# Sequence edits in a minibinder against an arginine repressor

The target is the arginine repressor from Oscillospiraceae.

Target sequence: MKLTRHNKILELINKYPITTQEELIDYLRKEGYDVTQSTVSRDIKQLRLTKTLLPDGKYRYQASPSSEKGAKNNFRTIFSSSVISVENAVNIIVIKTFSGMAQAACAALDMMSFETVLGTLAGEDTILVVCKDADQAVACSEELKTFLS

Starting binder sequence: SITEEAMYNSAFLAEVFGLKDLAEEIRRRLKEGNLTWEELKKLVLEGSEGNPFALMFFQKYLAGVDRLANQ

Co-folded model of the target and the binder:
Amino acid sequence: MKLTRHNKILELINKYPITTQEELIDYLRKEGYDVTQSTVSRDIKQLRLTKTLLPDGKYRYQASPSSEKGAKNNFRTIFSSSVISVENAVNIIVIKTFSGMAQAACAALDMMSFETVLGTLAGEDTILVVCKDADQAVACSEELKTFLS
Amino acid sequence: SITEEAMYNSAFLAEVFGLKDLAEEIRRRLKEGNLTWEELKKLVLEGSEGNPFALMFFQKYLAGVDRLANQ
Repeated sequence: MKLTRHNKILELINKYPITTQEELIDYLRKEGYDVTQSTVSRDIKQLRLTKTLLPDGKYRYQASPSSEKGAKNNFRTIFSSSVISVENAVNIIVIKTFSGMAQAACAALDMMSFETVLGTLAGEDTILVVCKDADQAVACSEELKTFLS
Repeated sequence: SITEEAMYNSAFLAEVFGLKDLAEEIRRRLKEGNLTWEELKKLVLEGSEGNPFALMFFQKYLAGVDRLANQ
């Protein structure tokens, strides 16, 4: 099945170290996409592609990282889809998830870098979140609950 | 199994990060019934290279699944 032009662009820049619009146009044409320079230039702007310096000293196109708001939306989507309950046991927050989702929810939680969190541990359906004291655990727990609704 | 669940979850997670082509490819390969966990990990990490946040997420997630699978 043929990808959309935007999705193909994202695939190509991930797969190859594309450094110029002309290279991207060439790859697209080889894949059967009938594109003009103006179309590809517009696509680069719409997809917010940027050039990133590689270790070898060359730049390549990459998709921009998510904004802080986008990161919170990603966390909300993953957390609300995964989590059944959030409860405190003194300085520990116990998070129950649907089976198989604790690792995903925990990875998302770790990327949010909550200051109150000392560490986390995830199994198949449970995440333990360790906070410094009970007050910080309550505050963190209340914040986590806001992502559930 | 935990790795089978993770393969299905990875398609959904790829969508969360806007990696629609990756999500479609994972689902297509899973429907065909011949995607191994090692192949899934490679596919996901390569498919995430254009999105540093997705790459970091999947590195953490897949490592966590591996840790549990090896217990």

All structures and binding effects described here are predicted by computation, and none has been measured.

(1) The variant R29->K/K31->E/F53->Y/Q59->K comes out ahead of the starting binder in the prediction and becomes the template, the design that receives further edits. Of the edited positions, only 53, in helix 4, has steady target contacts: F53 lies against target S66 and M111, whereas Y53 meets S67. The binder shifts, bringing its M56 onto target M111 and taking its F12 off target S81. A hydroxyl may suit the polar serine stretch, although this edit is not isolated.

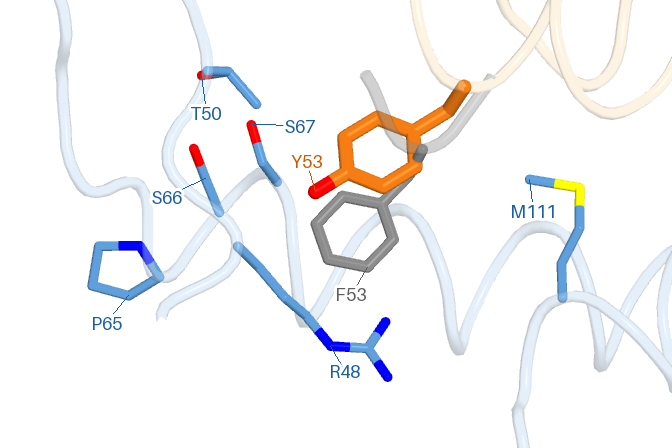
The F53->Y edit, with the old side chain in gray, the new one in orange, and target residues including S66, S67 and M111 in blue. In every panel, a dashed line is a polar contact in that particular model; some don't hold up in repeat predictions, and the text doesn't count them.

(2) K29->R/Y53->F is expected to reduce affinity, and the template is kept. Binder position 29, in helix 2, has no steady contact either way. F53 retains target S67 and adds A71 and M111, so broader contact does not ensure a better result. This paired reversal suggests, without proving, a preference for tyrosine.

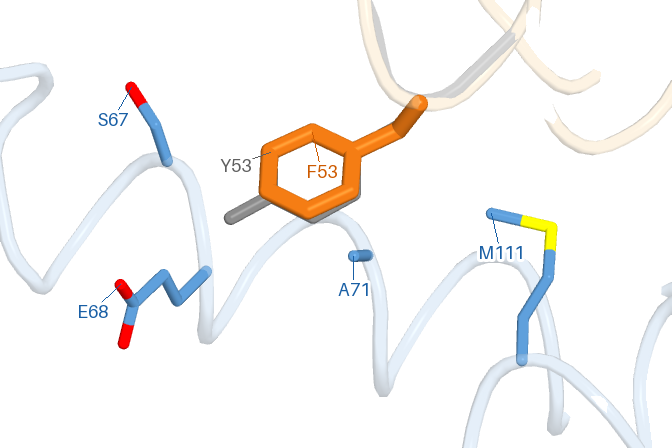
Y53->F beside target S67, E68, A71 and M111.

(3) L13->F/F57->Y is predicted to impair binding severely. In the template, L13 of helix 1 and F57 of helix 4 converge on target I78 and A104, with F57 also covering A107 and A108. The variant cannot be placed reliably on the target. Enlarging both side chains may overcrowd their shared hydrophobic patch.

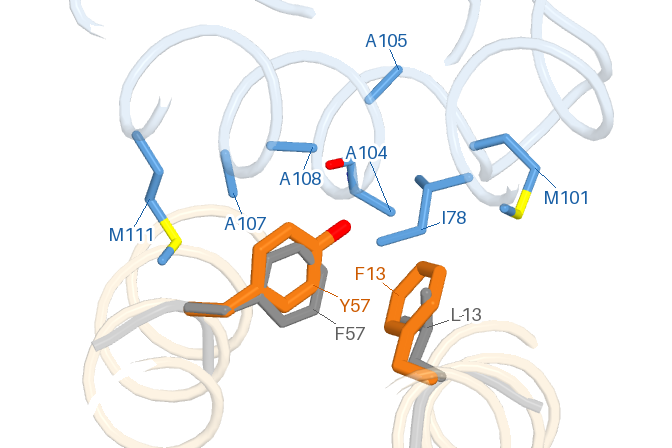
L13->F/F57->Y with target residues including I78, A104, A107 and A108.

(4) L13->F/L68->E falls far behind in the prediction. The template's L68, late in helix 4, rests on target Q103 and G123, but the variant yields no dependable binding geometry. Bulk at binder position 13 is again a suspect, and the new glutamate could also be repelled by nearby target E124.

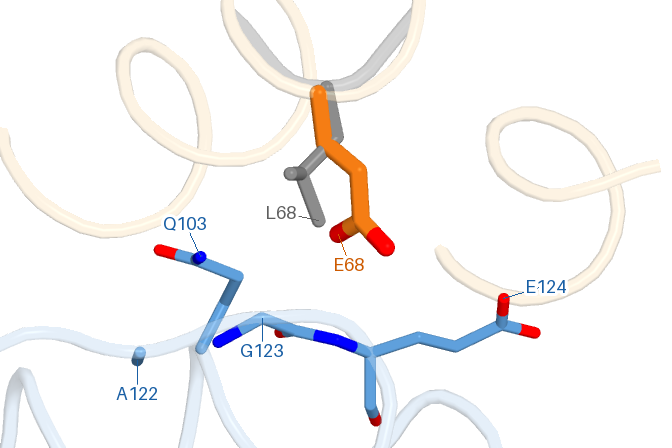
L68->E near target Q103, A122, G123 and E124.

(5) L40->A is expected to enhance affinity and is carried forward. Neither side chain at this helix 3 position has a steady target contact. Elsewhere, binder M56 gains target L3 and H6, and binder V65 gains target Q103. The effect is presumably indirect, perhaps because a smaller residue lets helix 4 settle differently.

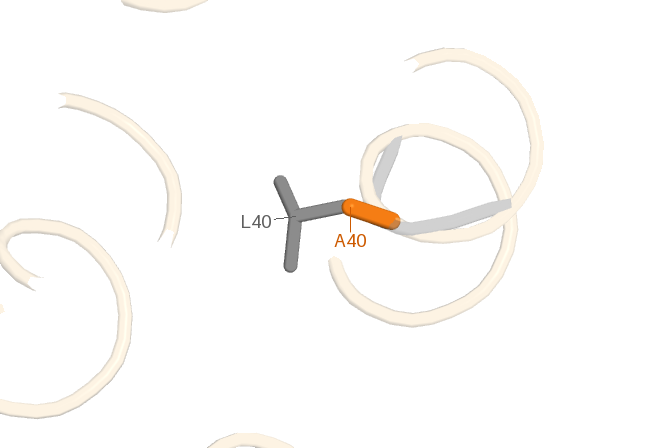
L40->A, with no target residue close enough to show.

(6) With M56->K/D66->E, both in helix 4, the variant comes out behind in the prediction. The template's M56 touches target L3, H6, L47 and M111, while K56 keeps only M111 as the binder shifts. Because binder position 66 has no steady contact, the likelier cause is a charge placed against a largely nonpolar surface.

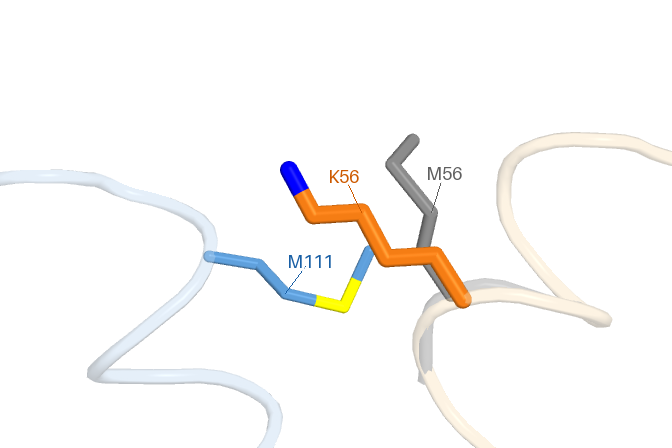
M56->K next to target M111.

(7) A large loss of affinity is predicted for L13->A/F17->Q/Y53->T/L68->A. In the template, L13 contacts target I78 and A104; F17 contacts target N74, F75 and I78; Y53 contacts target S67 and A71; and L68 contacts target G123 and E124. No reliable complex emerges after the edits. Smaller or more polar side chains probably remove too much packing at once, and their separate effects are unknown.

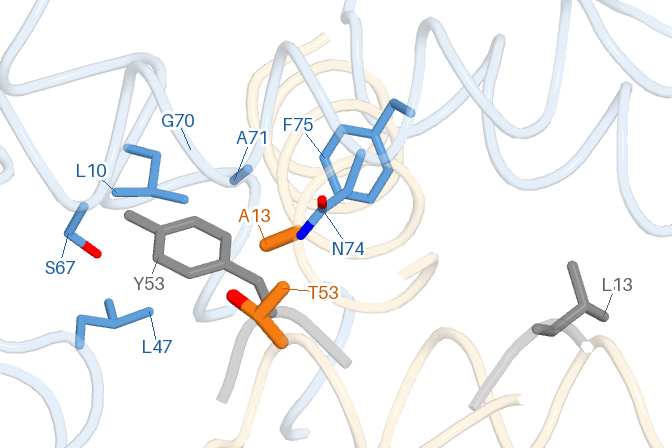
L13->A/Y53->T with target residues including S67, A71, N74 and F75.

(8) M56->E/L68->V is predicted to impair binding. The binder moves, with E56 retaining only target M111 and V68 touching target Q103 and G123 instead of G123 and E124. Both charges at position 56 now accompany the same lost contacts, which suggests that losing methionine's nonpolar reach matters more than the sign of the charge.

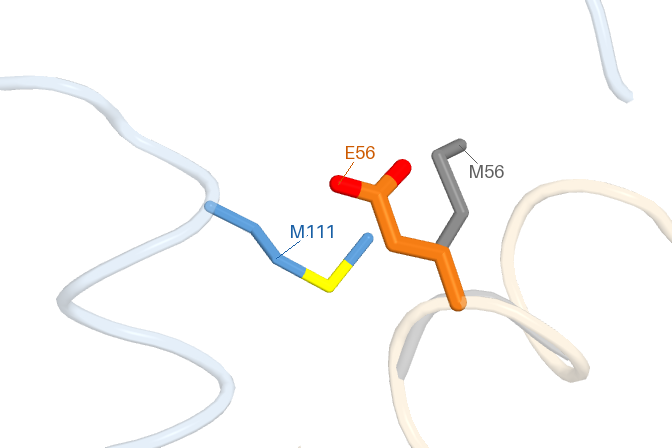
M56->E alongside target M111.

(9) The prediction puts M56->T/V65->L behind the template. T56 again reaches only target M111, while L65, in helix 4, preserves the contact with target Q103. As the binder shifts, its N9 loses a hydrogen bond to the backbone of target G100 and its L13 leaves target A104. A short, neutral residue thus appears no substitute for methionine, though each edit at position 56 comes paired with another.

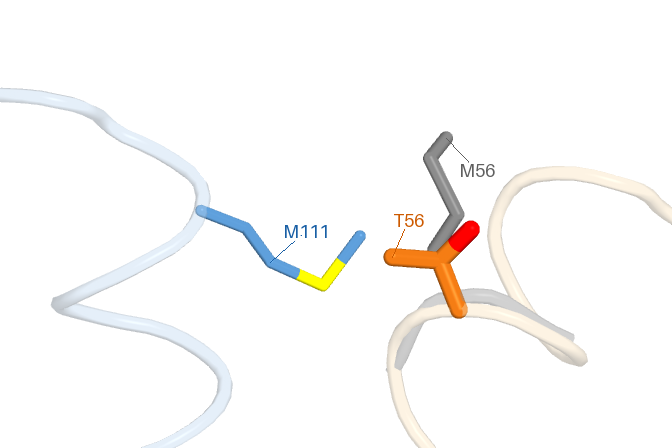
M56->T and target M111.

(10) F17->I/K60->D is expected to reduce affinity sharply. The template's F17, in helix 1, covers target N74, F75 and I78, and its K60, in helix 4, lies against target L3, D110 and M111. The variant's placement is too uncertain to assign contacts. Aspartate could turn an attraction to D110 into repulsion, while isoleucine gives up a broad aromatic face.

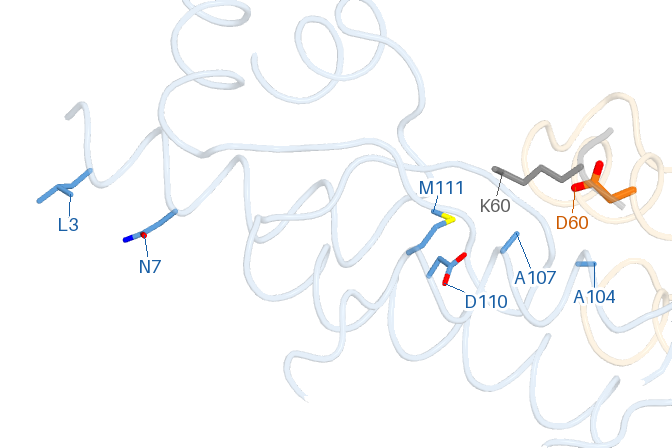
K60->D among target residues including L3, A107, D110 and M111.

(11) On its own, F57->Y is predicted to impair binding greatly. Binder F57 sits among target F75, I78, A104, A107 and A108. Y57 loses F75 and A107, and binder V65 separates from target Q103. The added hydroxyl seems poorly accommodated in this nonpolar site. This edit could suffice to explain variant 3.

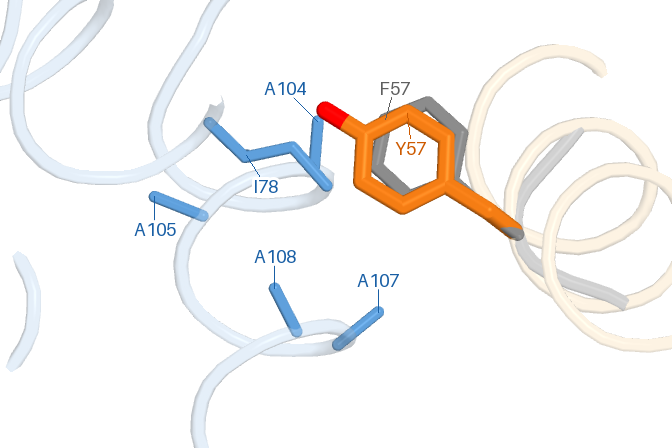
F57->Y with target I78, A104, A105, A107 and A108.

(12) N9->Y/G64->D comes out far behind in the prediction. In helix 1 of the template, N9 hydrogen-bonds to the backbone of target G100 and touches M101, while G64, in helix 4, only grazes target Q103. The variant has no trustworthy bound arrangement. Tyrosine may be too large to reproduce the bond, and aspartate adds bulk and charge where space may be limited.

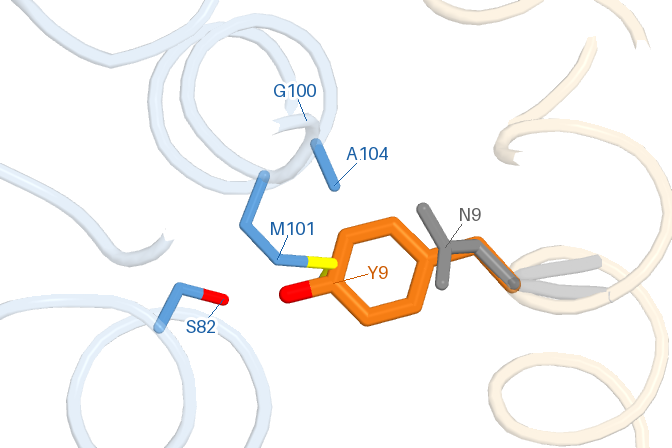
N9->Y near target S82, G100, M101 and A104.

(13) F57->N is expected to reduce affinity by a wide margin. The binder adopts a different orientation, in which N57 merely brushes target Q103 and the ring's hydrophobic contacts are gone. Together with variant 11, this suggests that the site needs a side chain that is both large and nonpolar.

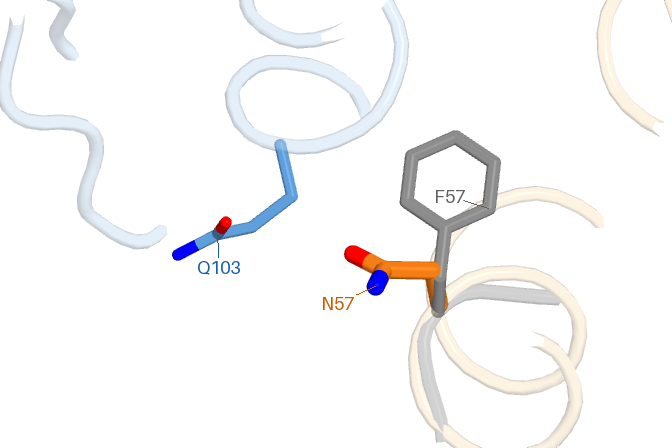
F57->N beside target Q103.

(14) L19->N/E24->K is predicted to improve binding, and both edits enter the template. Binder positions 19, in a loop, and 24, in helix 2, have no steady target contact before or after. Binder F12 gains a contact with target M101, but how either edit would bring this about is unclear.

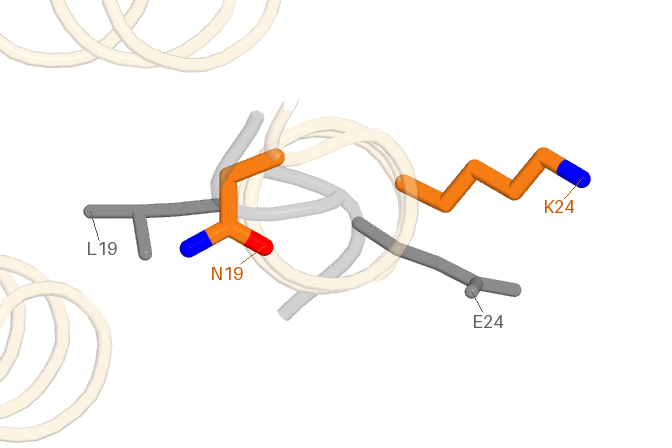
L19->N/E24->K, with no target residue near enough to draw.

(15) V16->L/N51->D comes out ahead in the prediction and becomes the template. In helix 1, V16 touches target N74, T77 and I78, whereas L16 touches only T77; loop position 51 has no steady contact in either form. The binder shifts: its E5 gains a hydrogen bond to target S99, its L13 trades target I78 for M101, and its Y53 reaches target N74, while its F17 leaves target N74 and F75. The longer leucine may reseat helix 1 favorably, but a contribution from D51 cannot be excluded.

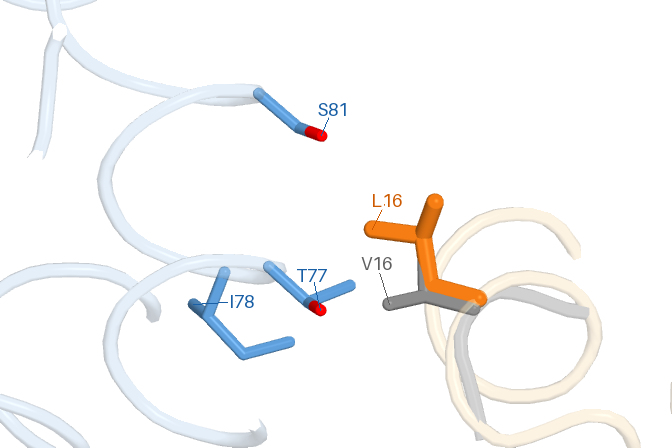
V16->L with target T77, I78 and S81.

(16) For L16->A/V65->F, binding is predicted to be strongly impaired. A16 meets target I78 instead of T77, and F65 stays on target Q103. The binder shifts, returning its L13 from target M101 to I78 and its F17 to target N74 and F75, while its E5 and N9 lose their hydrogen bonds to target S99 and G100. These losses may outweigh the recovered packing, and either edit could cause them.

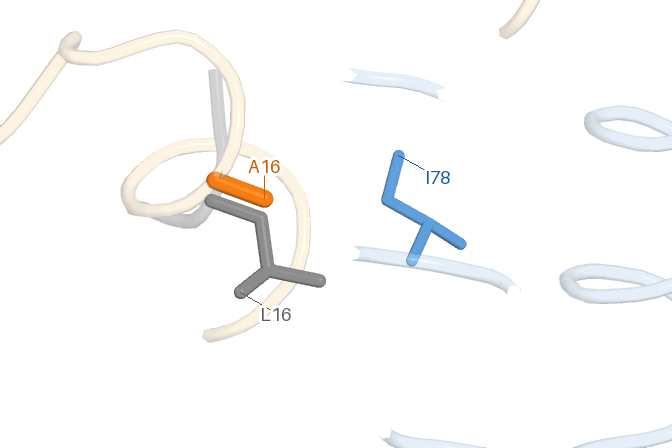
L16->A next to target I78.

(17) F17->L/D51->R/K59->H/L68->H is expected to reduce affinity, leaving the template unchanged. L17 keeps target I78, H68 keeps target G123 and E124, and position 51 still has no steady contact. Binder H59, Y53 and M56 gain target N7, A71 and L10, respectively. However, binder E5 loses its bond to target S99 and binder L13 leaves target M101, which may matter more than the added contacts.

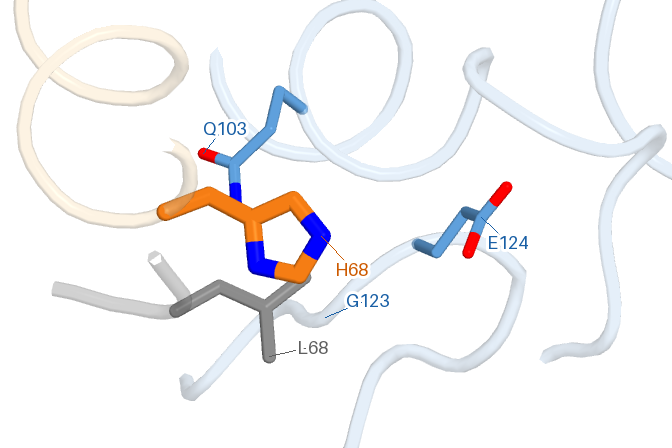
L68->H beside target Q103, G123 and E124.

The best design overall is variant 15, which comes out far ahead of the starting binder in the prediction and has a confidently modelled interface. It carries V16->L/L19->N/E24->K/R29->K/K31->E/L40->A/N51->D/F53->Y/Q59->K.

Final binder sequence: SITEEAMYNSAFLAELFGNKDLAKEIRRKLEEGNLTWEEAKKLVLEGSEGDPYALMFFKKYLAGVDRLANQ

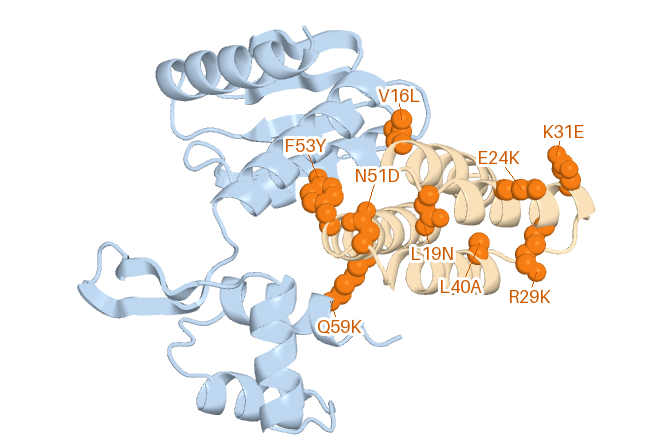
The whole final complex, with the target in pale blue, the binder in pale orange, and side chains that differ from the start as orange spheres.

The predictions favor a binder whose helices 1 and 4 cover the target's hydrophobic surface around I78, M101, A104, A107, A108 and M111. The clearest preference is for phenylalanine at binder position 57. Around it, binder F12 and L13 cover target M101, L16 and F17 meet target T77 and I78, and M56 and K60 lie on target M111. Variants with combined edits point, less firmly, to leucine at 13 and 16, phenylalanine at 17, methionine at 56 and lysine at 60.

At the edges, the favored binder hydrogen-bonds through E5 and N9 to target S99 and G100, sets Y53 against target N74 and M111, and lays Y61, V65 and L68 across the region of target Q103 and G123. Edits away from the interface, such as L40->A, can also improve predicted binding, while extra contacts alone are a poor guide. The predictions argue most directly against polar groups at binder position 57. With less certainty, they disfavor bulkier residues at 9 and 13, charged or short ones at 56, and acidic ones at 60, 64 and 68.